# A nanobody against HypA

The target is the bacterial hydrogenase nickel incorporation protein HypA.

Target sequence: MHEASLMANLMRQITSLADVQQVSKVTGVHITLGALSHMSPDHLREHFVHAAQGTVAEGARLDIDARTDITEPQALDIRLDSIEVEGTP

Starting nanobody, numbered sequentially rather than by an antibody scheme: QLQLVESGGGLVQAGGSLRLSCTASGRTGRMGWFRQGPGKEREFVALISGTGGRTYYADSVKGRFTISRDNAKNTLYLQMNSLKSEDTAVYYCAADSPRRLYLNRYEYWGKGTRVTVSS

Here is the predicted structure of the unmutated complex.
Amino acid sequence: MHEASLMANLMRQITSLADVQQVSKVTGVHITLGALSHMSPDHLREHFVHAAQGTVAEGARLDIDARTDITEPQALDIRLDSIEVEGTP
Amino acid sequence: QLQLVESGGGLVQAGGSLRLSCTASGRTGRMGWFRQGPGKEREFVALISGTGGRTYYADSVKGRFTISRDNAKNTLYLQMNSLKSEDTAVYYCAADSPRRLYLNRYEYWGKGTRVTVSS
Repeated sequence: MHEASLMANLMRQITSLADVQQVSKVTGVHITLGALSHMSPDHLREHFVHAAQGTVAEGARLDIDARTDITEPQALDIRLDSIEVEGTP
Repeated sequence: QLQLVESGGGLVQAGGSLRLSCTASGRTGRMGWFRQGPGKEREFVALISGTGGRTYYADSVKGRFTISRDNAKNTLYLQMNSLKSEDTAVYYCAADSPRRLYLNRYEYWGKGTRVTVSS
């Protein structure tokens, strides 16, 4: 999978989830990096900052759980876990 | 921690109606109903946005069930009409906090209320 395709899919998930809740601002994004995902936290942060420009997630904190157990079922995956949003009424 | 308590379950004849309630101990964001029938995996029933402006239903209940919420009372409802034997299940309330949404799960779950639809 190309890194650009990965980021586009990730941004699609973030914006879709935010849209379901009808929020205009995502303040945090929580991602799990599998031990075999071949993506470093620093590399992911760099791509995320660029991909988030112009979206509801621009400027959001990126919290990364970098897993080390290569035997867990999702060791190959890069997964969106949750987003933080500005308070809803 | 946020607590969710379901009520309103019971025995009802096929074709009948039942209204479930779920009271949260504090403010919630997105909320939903799930159910688990005998020998089946838990399945999605319906969800509602934190404001109540958007609702979504599983195909199996669309047109028969209505999800709603009263944020002043921190309470979620499920109006179930035209009940079928297939609707027999334990119904669970689920919620996220106001500030965080999970992609593939809910943060808080109730213990469930049993609905039995007799023929």

Every complex described here is a computed model, and every binding outcome is a prediction drawn from such models, not a measurement.

## CDR3 along the target strand

The first mutant is R100→Y, in the binder's CDR3 loop. The arginine lies across H30, S82 and E84 on the target's strands, hydrogen bonding to H30 and forming a salt bridge with E84. By the model, the mutant is far less likely to bind, so the starting design remains the incumbent, the best design so far. Tyrosine rests on E84 alone, and new contacts elsewhere with target Q21, Q22 and T88 do not compensate. A rigid ring probably cannot span the surface that the long, flexible arginine covers.

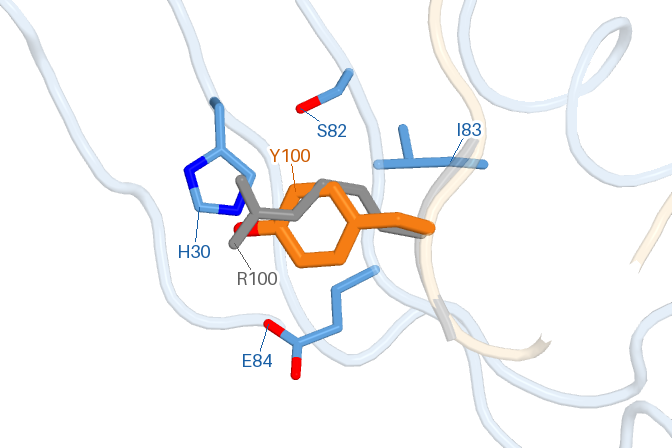
R100→Y, with the old side chain in gray, the new one in orange, and target H30, S82, I83 and E84 in blue. In every panel, a dashed line is a polar contact in that particular model; some don't hold up in repeat predictions, and the text doesn't count them.

R100→N replaces the same arginine, with its reach to target H30, S82 and E84, by a small amide. This mutant too is predicted to be far less likely to bind. Its placement on the target is too uncertain to read contacts from, but the result suggests that polarity alone cannot stand in for arginine.

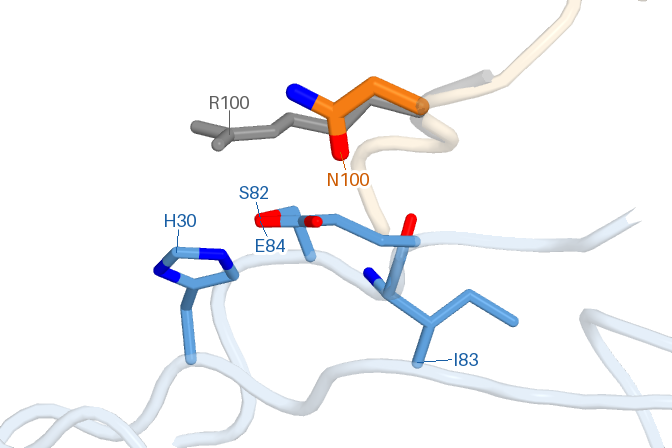
R100→N beside target H30, S82, I83 and E84.

Next door, R99→K alters a residue whose backbone hydrogen bonds to that of target V85. The model finds the mutant about as likely to bind, and the incumbent stays. Lysine keeps the backbone bond, which needs no particular side chain. Binder R100 meanwhile loses its salt bridge and gains a hydrogen bond to target S82, hinting that its value goes beyond charge pairing.

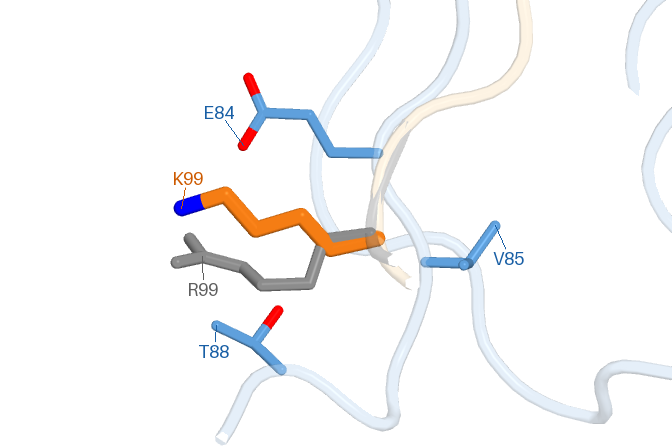
R99→K beside target E84, V85 and T88.

## CDR2 at the end of the helix

R54→S shortens a CDR2 residue that forms a salt bridge with D19 on the target helix and leans on Q22 just beyond it. Binding becomes less likely in the model, and the swap is dropped. Serine only grazes Q22 and has no contact with D19, so the lost charge pair and packing are the probable cost.

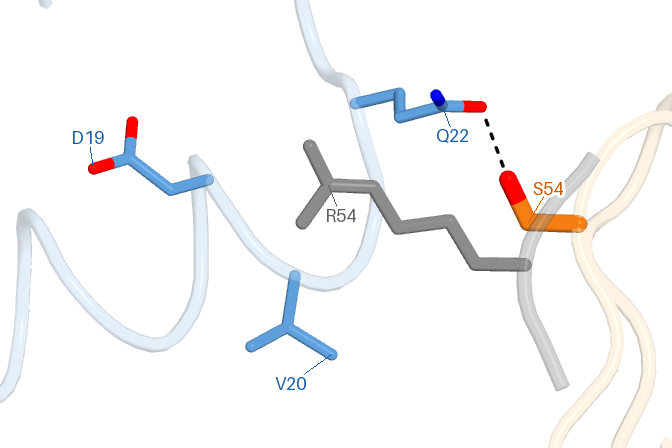
R54→S near target D19, V20 and Q22.

## CDR3 between strand and helix

R99→F + L103→Y changes both ends of the binder segment that pairs with the target strand. R99 bonds to target V85 backbone to backbone, while L103 does the same with D81 and rests against L80. This mutant is more likely to bind, by the model, and becomes the incumbent. Both backbone bonds and the L80 contact survive, and Y103 now packs against Q13 on the target helix and hydrogen bonds to it. That added reach is a plausible explanation, though this mutant cannot apportion credit between the swaps.

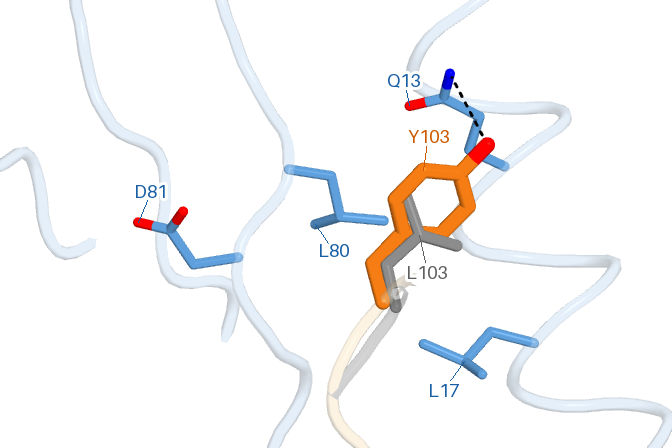
L103→Y among target Q13, L17, L80 and D81.

Y102→N removes a ring that lies against target S82. The model rates the mutant less likely to bind than the new incumbent, so tyrosine stays. Asparagine merely brushes target L17, D81 and S82. Although binder L47 now meets target V20 and Y103 meets L17, these gains apparently cannot replace the broad face of the ring.

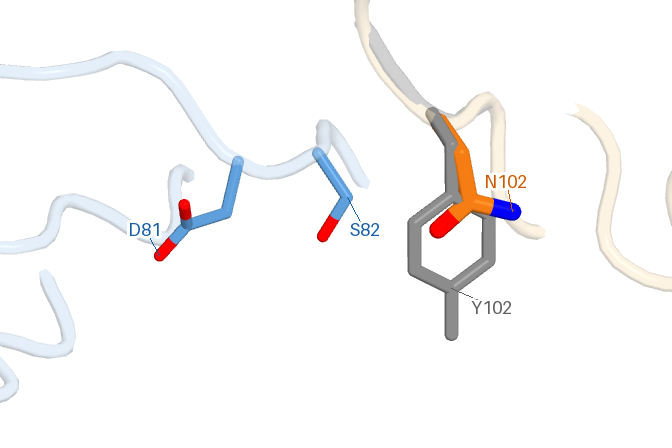
Y102→N beside target D81 and S82.

## The loops around target Q21

R30→K lies in the binder's CDR1, where the arginine makes a backbone hydrogen bond with target Q21. The prediction is that this mutant is more likely to bind, and it takes over as incumbent. K30 keeps that bond and adds packing against target L17. Since the charge is unchanged, the gain may come from the slimmer side chain fitting better against the helix.

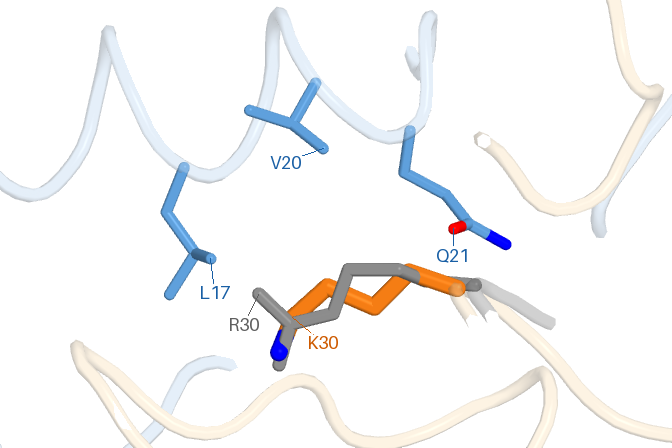
R30→K facing target L17, V20 and Q21.

G50→Y + F99→V alters two binder residues that engage through backbone hydrogen bonds, G50 in CDR2 with target Q21 and F99 with V85. Together the swaps make binding less likely in the model, and neither is kept. V99 retains its bond, whereas Y50 trades the Q21 bond for packing against Q21 and P89. A bulky ring may disturb the close approach that glycine allows, but the smaller side chain at 99 could also contribute.

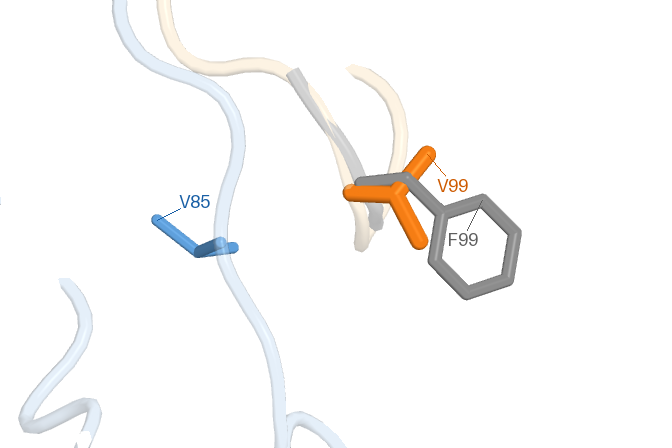
F99→V beside target V85.

## The trailing side of CDR3

E107→A removes a negative charge from a binder position with no lasting contact with the target. By the model, binding is about as likely as before, and the incumbent keeps E107. Alanine makes no steady contact either, as expected of a position outside the interface.

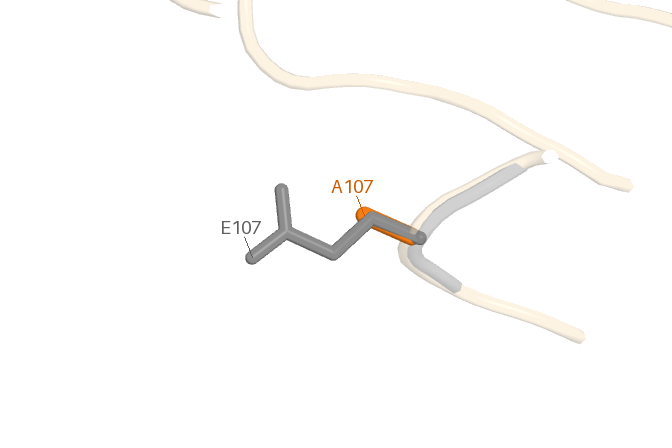
E107→A, with no target residue near enough to be drawn.

R105→N replaces an arginine that only skims target D81. The mutant comes out of the model more likely to bind and is the new incumbent. N105 has no steady contact of its own. Elsewhere, binder R54 and Y56 regain their starting contacts with target D19 and V20, and F99 settles against G87. The benefit therefore seems indirect, and the contacts do not show how it arises.

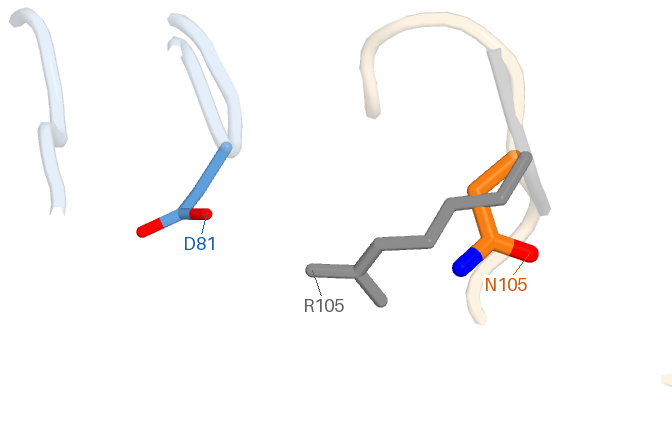
R105→N near target D81.

## The helix face around target L17

R27→G + K30→H changes two CDR1 residues. R27 has no steady partner, while K30 touches target L17 and makes the backbone bond with Q21. The model judges the pair far less likely to bind, and both swaps are discarded. G27 has no steady partner either, and the histidine lies against Q21 without the bond or the L17 contact. Those losses are the visible suspects, although glycine might also loosen the loop.

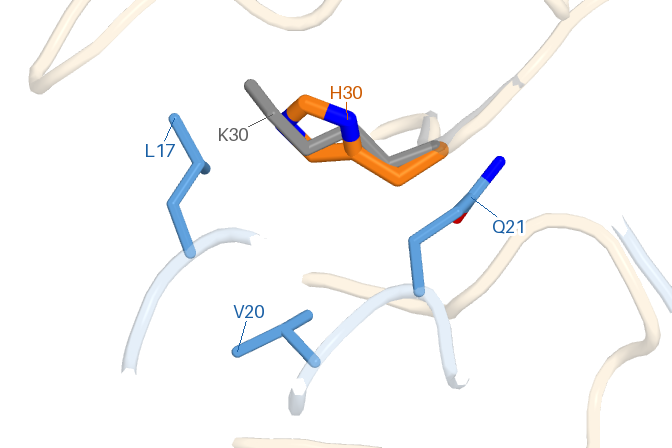
Binder K30→H facing target L17, V20 and Q21.

Y103→L restores the starting residue where tyrosine now touches target Q13, L17 and L80 and pairs with the backbone of D81. With leucine back, the design is predicted to be less likely to bind, so Y103 stays. Leucine holds Q13, L80 and the backbone bond but misses L17. This single swap shows that the model favors tyrosine in its own right, probably because it bridges strand and helix more fully.

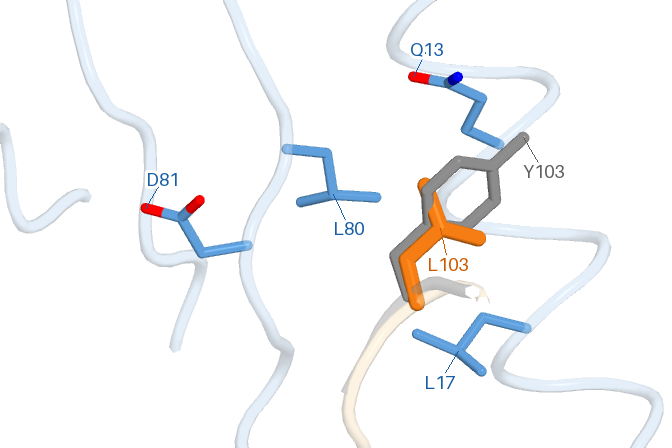
Y103→L among target Q13, L17, L80 and D81.

R27→K + Y103→T combines a conservative swap outside the interface with a shortening of the side chain that covers target Q13, L17 and L80. Binding is far less likely, by the model, and the incumbent stands. K27 makes no steady contact. T103 keeps the D81 bond and adds a hydrogen bond to the backbone of L80, but the tyrosine's packing is gone, and binder F99 leaves target G87. The new bond seems a poor exchange for that packing, though a part for K27 cannot be excluded.

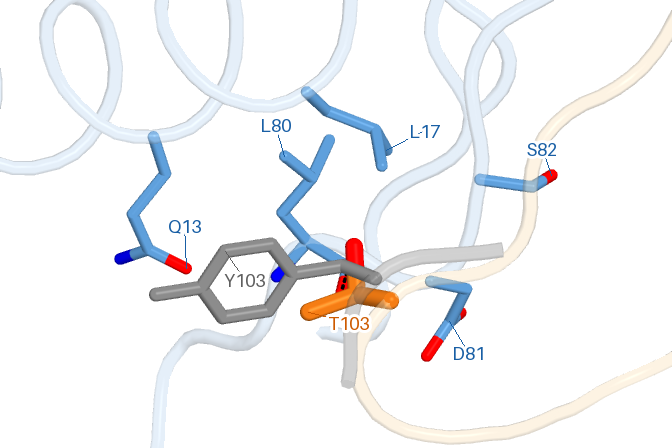
Y103→T among target Q13, L17, L80, D81 and S82.

K30→Q puts a neutral amide in place of the lysine that meets target L17 and makes the backbone bond with Q21. The modelled mutant is far less likely to bind and is set aside. Glutamine packs against Q21 and hydrogen bonds to it, but gives up L17 and the backbone bond, and several contacts shift elsewhere. Arginine, histidine and glutamine all lack the L17 contact, which suggests that lysine's fit there matters, perhaps along with its charge.

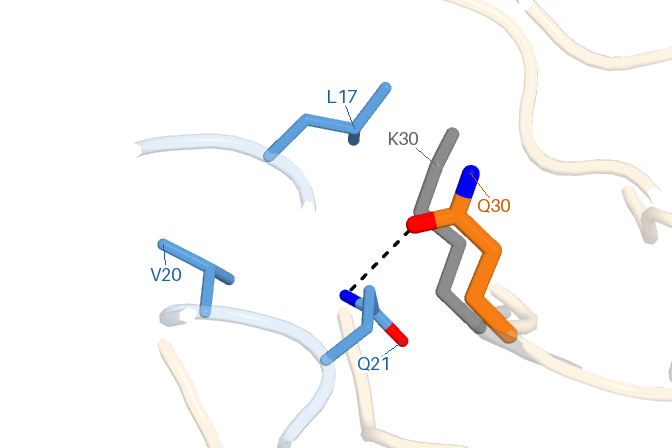
K30→Q facing target L17, V20 and Q21.

## Close packing around target Q21 and Q22

S49→T adds a methyl group to a CDR2 serine that hydrogen bonds to target Q22. In the model this leaves the design less likely to bind, and serine is retained. Threonine touches V20 instead of bonding to Q22, while binder K30 loses target L17 and F99 loses G87. The branched side chain may nudge the binder enough to disturb the other loops.

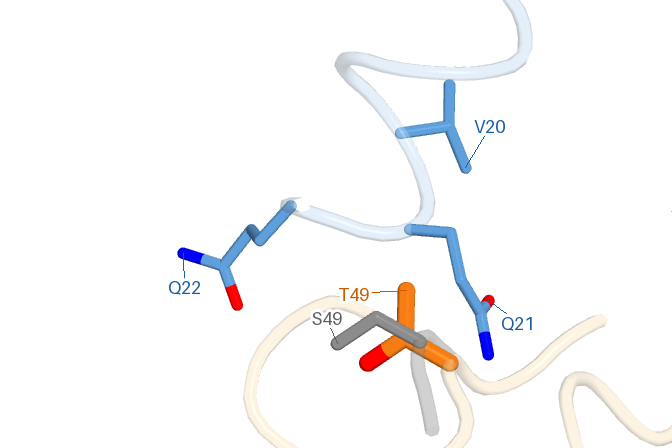
S49→T near target V20, Q21 and Q22.

L101→V trims a CDR3 leucine that sits among target L17, Q21, I83 and V85 and pairs with the backbone of I83. The mutant is less likely to bind, according to the model, and is not carried forward. Valine keeps all the same partners, and binder Y103 gains a hydrogen bond to target Q13, but K30 loses L17 and G50 loses its bond with Q21. Seating the shorter side chain probably forces adjustments around it.

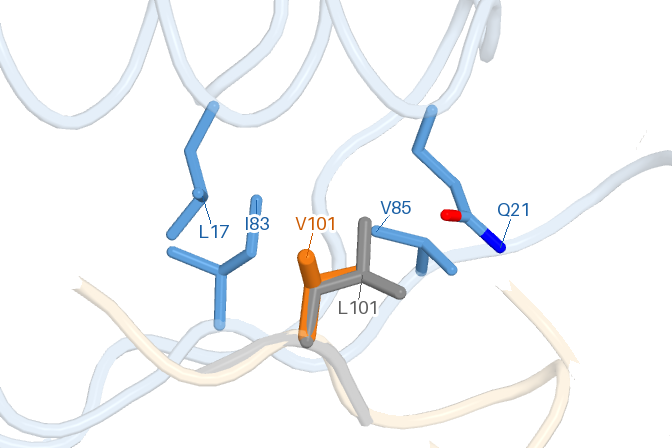
L101→V among target L17, Q21, I83 and V85.

## The whole interface

The best design overall is the last incumbent, R30→K + R99→F + L103→Y + R105→N. By the model it is far more likely to bind than the starting nanobody, and its interface is predicted with confidence.

Final sequence: QLQLVESGGGLVQAGGSLRLSCTASGRTGKMGWFRQGPGKEREFVALISGTGGRTYYADSVKGRFTISRDNAKNTLYLQMNSLKSEDTAVYYCAADSPFRLYYNNYEYWGKGTRVTVSS

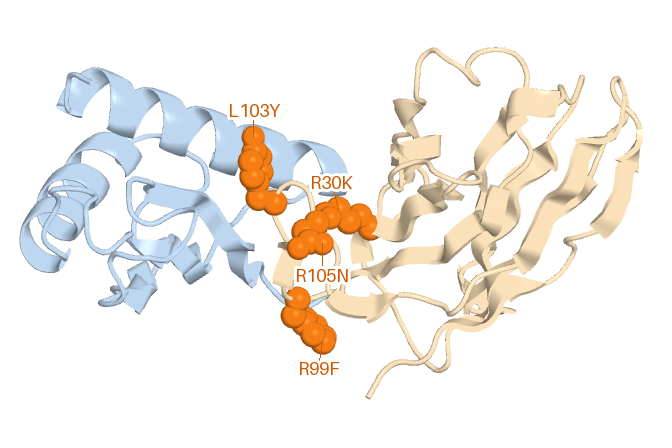
The final complex, with the target in pale blue, the binder in pale orange and the side chains that differ from the start as orange spheres.

The predictions favor a binder whose CDR3 pairs with the target strand, the backbones of positions 99, 101 and 103 bonding to V85, I83 and D81. Toward the helix, they favor leucine at 101 and a large aromatic tyrosine at 103, both reaching target L17. Across the strands, they favor a long arginine at 100 over target H30, S82 and E84, and a ring at 102 against S82. Position 99 keeps its backbone bond with every side chain tried, and the separate value of phenylalanine there is untested. At 105, asparagine is preferred to arginine despite having no steady contact.

Along the helix and its end, the predictions favor lysine at binder position 30 against target L17, small residues at 49 and 50 that preserve hydrogen bonds with Q22 and Q21, and arginine at 54 opposite D19. They disfavor shortening the side chains at 54 and 100 through 103, putting a ring at 100, replacing K30 with a neutral residue, and adding bulk at 49 or possibly 50. Even a swap that keeps all its own partners can lower predicted binding when neighbouring loops lose theirs.